Interviewer: The target is the ATP-dependent Clp protease adapter protein ClpS: MSTSSQNDLLLAPSAQKSDVAQPDLFEVVLHNDDYTTMDFVIEVICRFFYQTAEVAEKLMLKVHFEGSAVVGIFPRDIAETKARQVIAYAREKGHPLMCSIRPQ

The starting binder is a nanobody: QVQLQESGGGLVQAGGSLRLSCAASGQTFSIYYVGWFRQAPGKEREFVALINWKNGNPYYADSVQGRFTISRDNAETTVYLQMNSLKPEDTAVYYCAAKLPREELPLSPFDYWGQGTQVTVSS

All structures and binding outcomes here are predictions from modeled complexes, not measurements.

Numbering sequentially along each chain, does the swap Glu104Gln make the nanobody a better or a worse binder?

Designer: Neither; it is predicted to stay comparable. In the binder's CDR3 loop, glutamate has no stable partner, and glutamine only grazes target Tyr35 and Thr37. Glu104 stays.

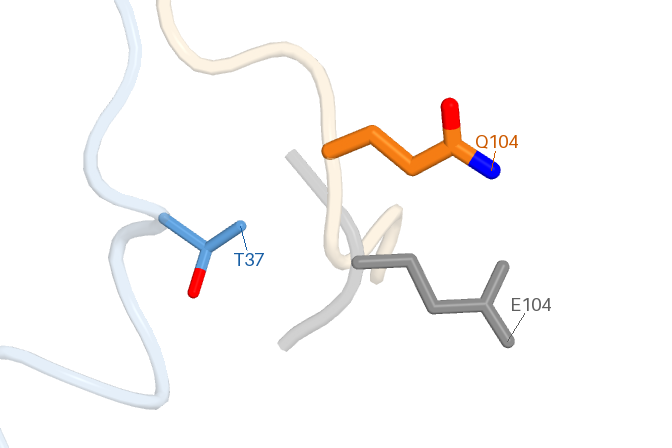
Glu104Gln near target Thr37, with the old side chain gray, the new one orange and target residues blue. Only one of the repeated predictions is pictured each time, with dashes for its possible hydrogen bonds; a bond that most other predictions lack is treated as absent in the text.

Interviewer: Assume Leu107Gly is introduced. Is binding predicted to drop?

Designer: No, it's predicted to stay level. This CDR3 leucine rests against target Thr36, Thr37, Met38 and His64, while glycine just brushes Asp34. That packing apparently adds little, though leucine remains.

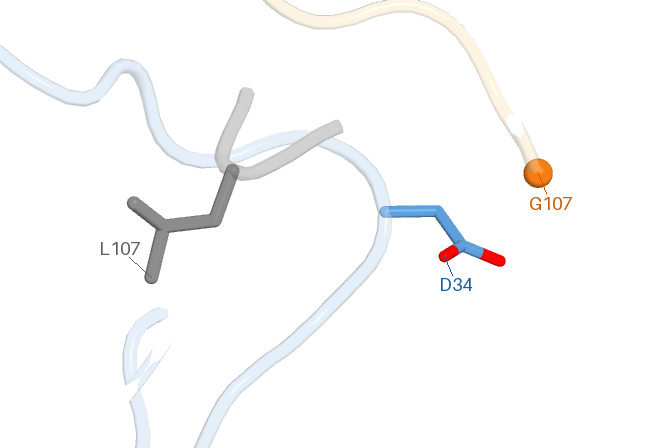
Leu107Gly with target Asp34.

Interviewer: True or false: with Tyr59Phe, the nanobody binds less well than the best design so far.

Designer: False; it's predicted to bind about as well. Without its hydroxyl, this CDR2 residue loses a hydrogen bond to target Glu66. It also leaves Lys62 and Phe65, keeping Leu61, so the lost contacts seem dispensable. Tyrosine stays.

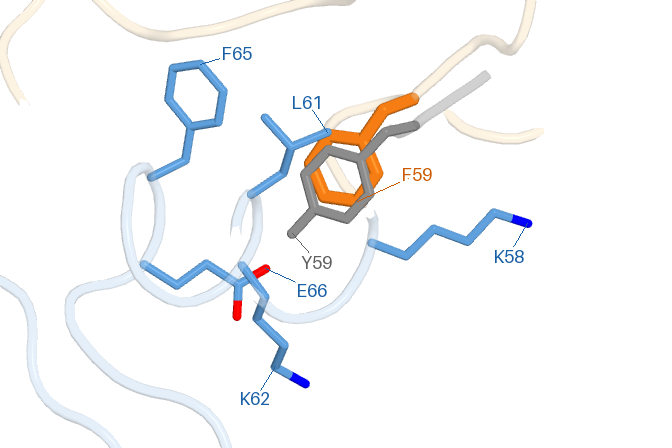
Tyr59Phe with target Leu61, Lys62, Phe65 and Glu66.

Interviewer: What does Tyr32Pro do to affinity?

Designer: It lowers predicted affinity and is dropped. This CDR1 tyrosine hardly reaches target Glu57, and the mutant cannot be placed reliably on the target. Contacts don't explain the loss; proline may distort the loop.

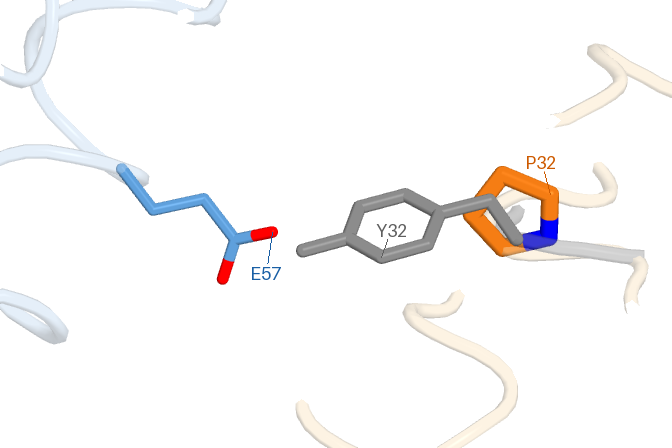
Tyr32Pro with target Glu57.

Interviewer: Does Pro101Ser compromise binding?

Designer: No, it's a predicted improvement and becomes the best design so far. Neither residue holds the target, but neighboring binder Arg102 gains packing against target Ile42 and a salt bridge to Glu57, while binder Leu107 leaves target Met38. Removing the rigid proline may let CDR3 settle differently.

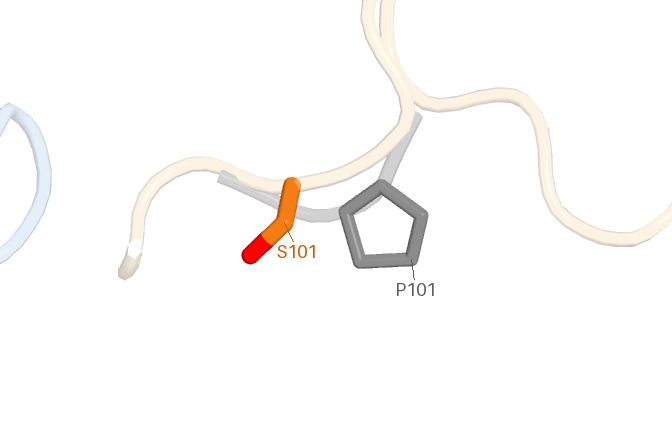
Pro101Ser, with no target residue close enough to draw.

Interviewer: Do Tyr59Asp and Leu107His together make a better or a worse binder?

Designer: A far worse one, by prediction, so neither stays. In the current pose, binder Tyr59 hydrogen-bonds to target Glu57 and lies against Glu57, Lys58 and Leu61; aspartate retains only Leu61. Histidine gains packing and a backbone bond at target Asp34, which leucine now only skims. Losing the ring may hurt, but the swaps aren't separated.

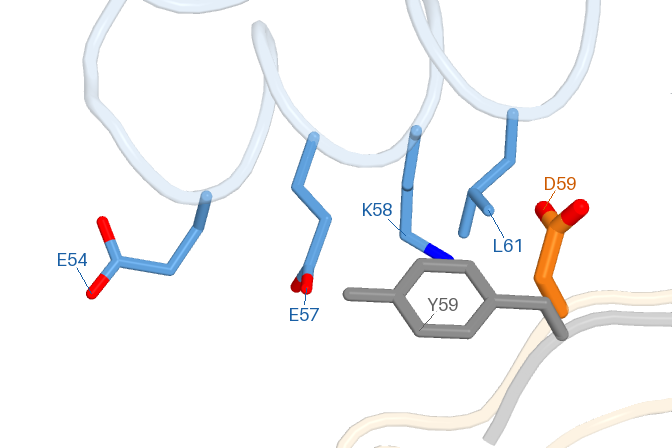
Tyr59Asp with target Glu57, Lys58 and Leu61.

Interviewer: Suppose Asn52Phe and Asn57Asp go into CDR2. Is binding predicted to drop?

Designer: Yes, it's predicted to drop sharply, and both are discarded. Phenylalanine trades asparagine's hydrogen bond to target Glu57 for packing against Glu57 and Leu61. Binder Tyr33 also loses that glutamate, although binder Tyr32 gains it. The new aspartate pairs with target Lys58 but sits near negatively charged Glu54. Either swap could be responsible.

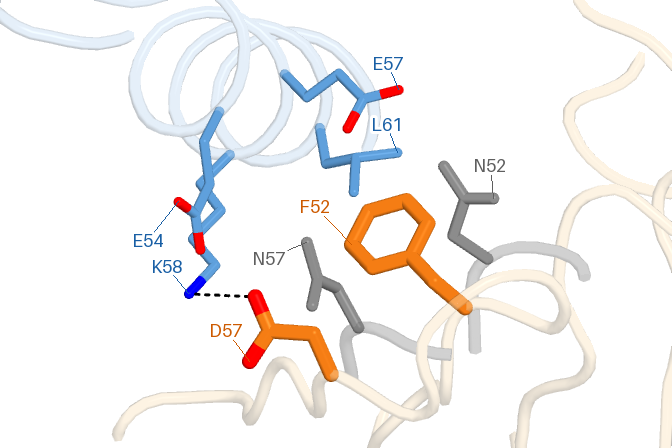
Asn52Phe and Asn57Asp with target Glu54, Glu57, Lys58 and Leu61.

Interviewer: True or false: the mutant with Tyr59Leu and Leu107Met binds less well.

Designer: True; it's predicted to bind far less well, and neither swap stays. Methionine bonds through its backbone to target Thr36 and reaches a largely hydrophobic pocket of Met38, Val41, Met60, Val63 and His64. Binder position 59, meanwhile, loses target Glu57. Attractive new contacts don't guarantee a gain overall.

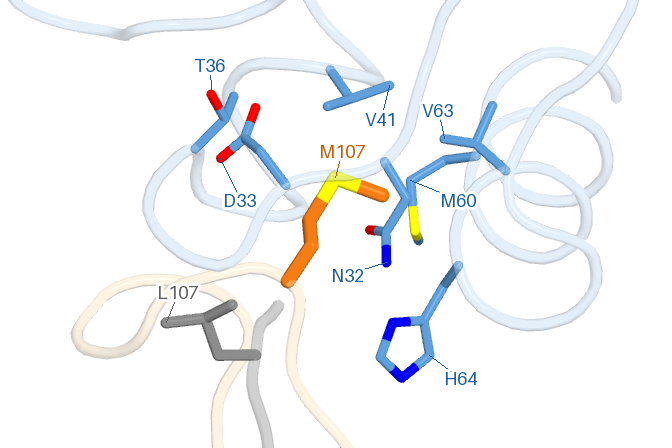
Leu107Met with target Thr36, Val41, Met60, Val63 and His64.

Interviewer: What does Arg102Phe do to affinity?

Designer: It lowers computed affinity, so arginine stays. Phenylalanine still touches target Met38 and Asp39, but loses the backbone bonds to them, the Ile42 contact and the salt bridges to Asp39 and Glu57. These acidic residues appear to favor a long, positive side chain.

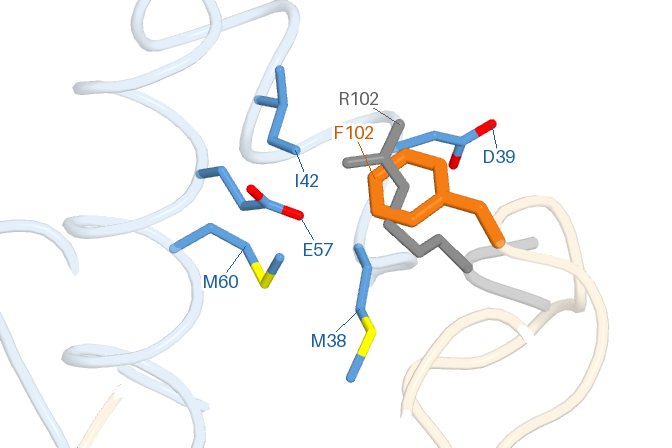
Arg102Phe with target Met38, Asp39, Ile42 and Glu57.

Interviewer: Do Leu105Pro and Pro106Ile compromise binding?

Designer: No, they improve predicted binding, and both carry forward. Binder Pro105 takes over the old proline's place against target Asp34 and Tyr35. Ile106 enters the target's pocket, touching Met38, Val41, Met60, Val63 and His64, with backbone bonds to Thr36 and His64. Binder Glu104 gains a backbone bond to target Met38. Burying a branched hydrophobic side chain plausibly helps, though the credit belongs to the pair.

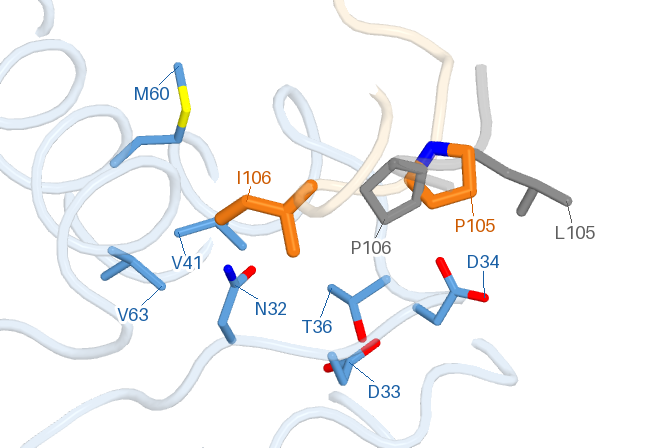
Leu105Pro and Pro106Ile with target Asp34, Thr36, Val41, Met60 and Val63.

Interviewer: Would you assess whether Pro105Arg makes a better or a worse binder?

Designer: A worse one in the predictions, so proline stays. Arginine keeps the contacts with target Asp34 and Tyr35 and adds a hydrogen bond to the Asp34 backbone, but binder Ile106 loses target Met60. Proline may shape the loop so its neighbor sits deeply.

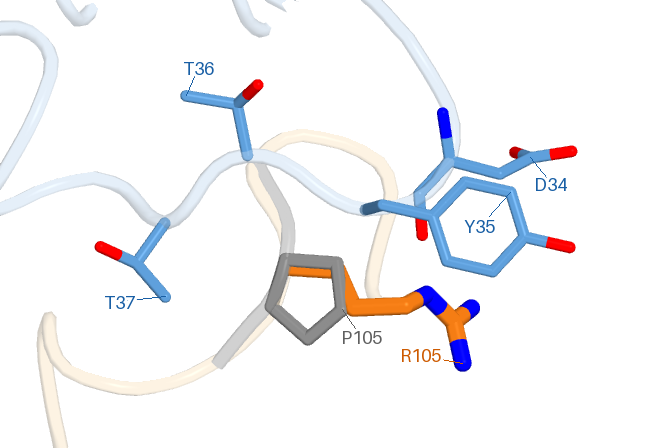
Pro105Arg with target Asp34 and Tyr35.

Interviewer: Assume Lys99Arg is introduced. Is binding expected to fall?

Designer: No, it's expected to hold level, and lysine stays. Both long, positive side chains lean from CDR3 onto target Met38. Binder Glu104 loses its backbone bond to that methionine without evident cost.

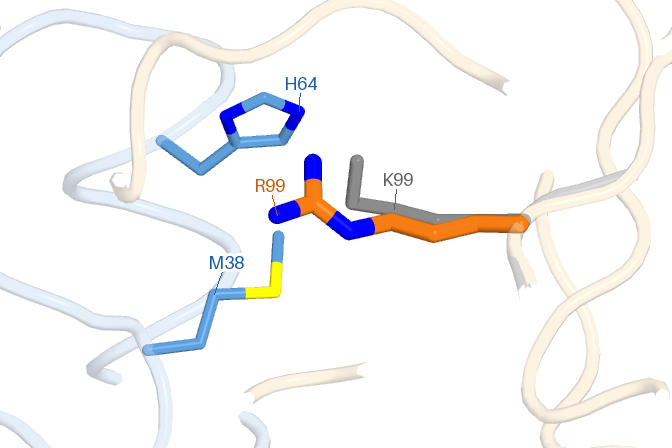
Lys99Arg with target Met38 and His64.

Interviewer: True or false: Glu104Asp with Leu107Phe weakens binding.

Designer: False; modeled binding is comparable, and neither is kept. Aspartate preserves the backbone bond to target Met38. Phenylalanine, like leucine, touches target Asn32 and Asp34, and adds backbone bonds to Asn32 and Asp33 with no net benefit.

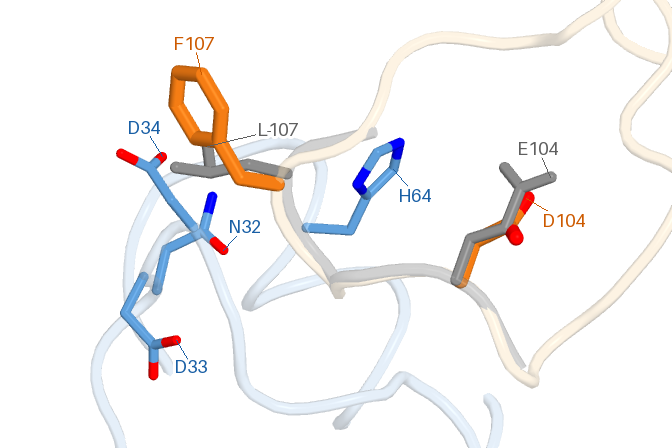
Glu104Asp and Leu107Phe with target Asn32, Asp33 and Asp34.

Interviewer: What does Leu107Gly do to affinity in the current design?

Designer: It raises predicted affinity, giving the best design so far. Leucine's packing along target Asn32, Asp33 and Asp34 gives way to backbone bonds with Asn32 and Asp33, and binder Ile106 gains packing against target Thr36. Phenylalanine makes those bonds too, so glycine's small size or flexibility may matter. The same swap is neutral in the starting design, suggesting its value depends on the rearranged loop.

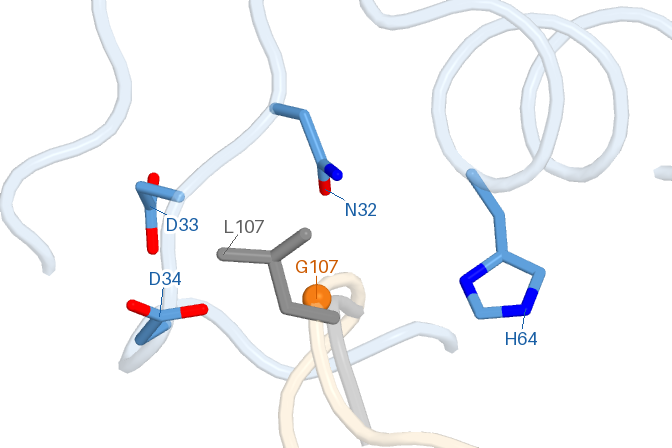
Leu107Gly with target Asn32, Asp33 and Asp34.

Interviewer: Does Ser108Gly compromise binding?

Designer: No, it's predicted to match the best design so far. Either CDR3 residue only brushes target His64, so little seems at stake. Serine stays.

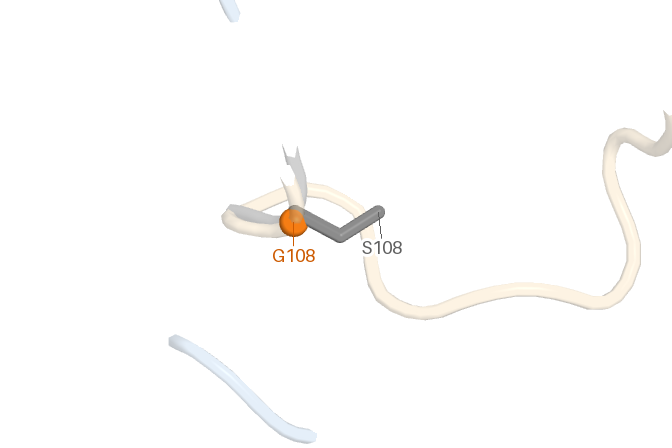
Ser108Gly, with no target residue close enough to draw.

Interviewer: Do Ile106Gly and Gly107Leu make a better or a worse binder?

Designer: A much worse one, as modeled, and both are dropped. Gly106 bonds to the backbone of target Asp34 and Tyr35 but has no side chain for the pocket. Leu107 reaches target Asn32, Met38 and His64, missing Val41, Met60 and Val63, and binder Pro105 loses its packing. Bulk one position along apparently cannot replace the isoleucine.

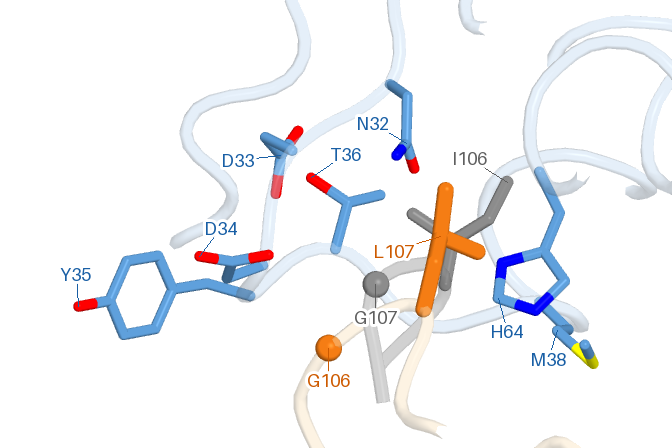
Ile106Gly and Gly107Leu with target Asn32, Asp34, Tyr35, Met38 and His64.

Interviewer: Suppose Glu103Lys is introduced. Is binding predicted to drop?

Designer: No, it's predicted to stay level. The swap removes a negative CDR3 charge near target Asp39, but lysine scarcely touches Thr37 and Asp39. The repulsion is probably minor, and glutamate remains.

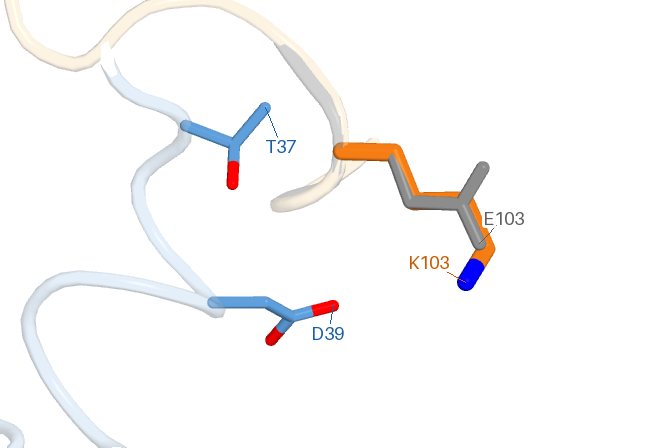
Glu103Lys with target Thr37 and Asp39.

Interviewer: True or false: with Tyr59His and Glu104Ser, the nanobody binds less well.

Designer: False; it's predicted to bind better, and both are kept. Tyrosine at this stage touches target Lys58 and Leu61; histidine keeps both and adds packing and a hydrogen bond at Glu57. Serine preserves the backbone bond to target Met38, and binder Tyr33 gains target Met60. A polar ring may suit this helix, but neither swap is isolated.

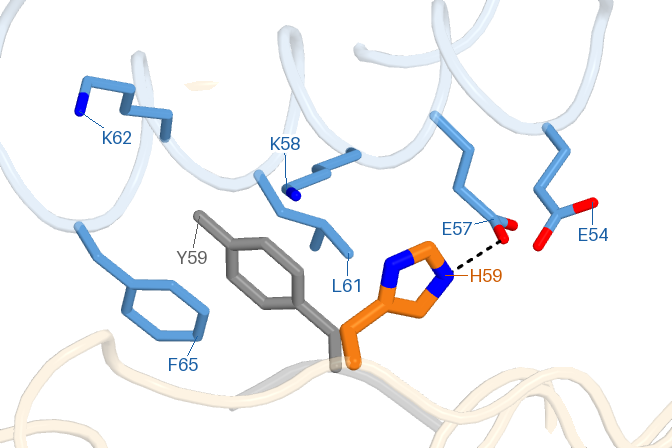
Tyr59His with target Glu57, Lys58 and Leu61.

Interviewer: Which design is best overall?

Designer: The one carrying Tyr59His, Pro101Ser, Glu104Ser, Leu105Pro, Pro106Ile and Leu107Gly. It is predicted to bind far better than the start, with a confidently modeled interface.

Its sequence is: QVQLQESGGGLVQAGGSLRLSCAASGQTFSIYYVGWFRQAPGKEREFVALINWKNGNPHYADSVQGRFTISRDNAETTVYLQMNSLKPEDTAVYYCAAKLSRESPIGSPFDYWGQGTQVTVSS

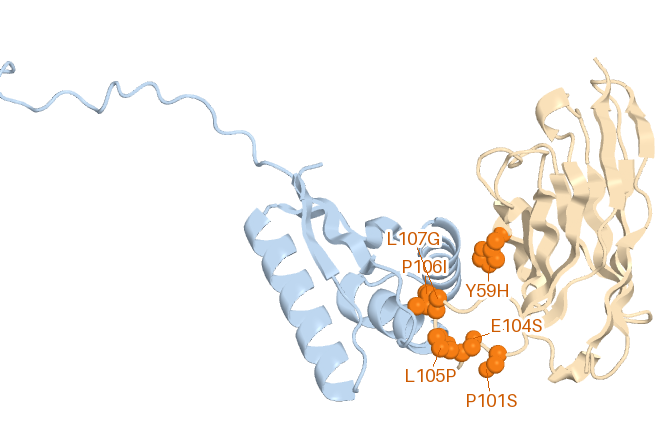
The final complex, with the target pale blue, the binder pale orange and side chains that differ from the start as orange spheres.

Interviewer: What does this target want from a binder?

Designer: The predictions favor a hydrophobic side chain, here isoleucine, at binder position 106, filling the target pocket around Met38, Val41, Met60 and Val63. They favor proline before it and glycine after, with the loop's backbone hydrogen-bonded to the target. Arginine suits position 102, bridging target Asp39 and Glu57, with serine preferred over proline at 101.

Outside CDR3, binder Tyr33, Asn52 and His59 offer hydrogen bonds to target Glu57. Binder Phe37, Phe47 and Leu50 join CDR3's Phe110 in covering target Phe65, though no swap tests them.

The predictions disfavor emptying the pocket, proline at binder position 32, phenylalanine at 102 and arginine at 105. They also disfavor the paired swaps that put aspartate or leucine at 59, or phenylalanine at 52 with aspartate at 57. Changing the charge at 103 or 104 alone makes little predicted difference.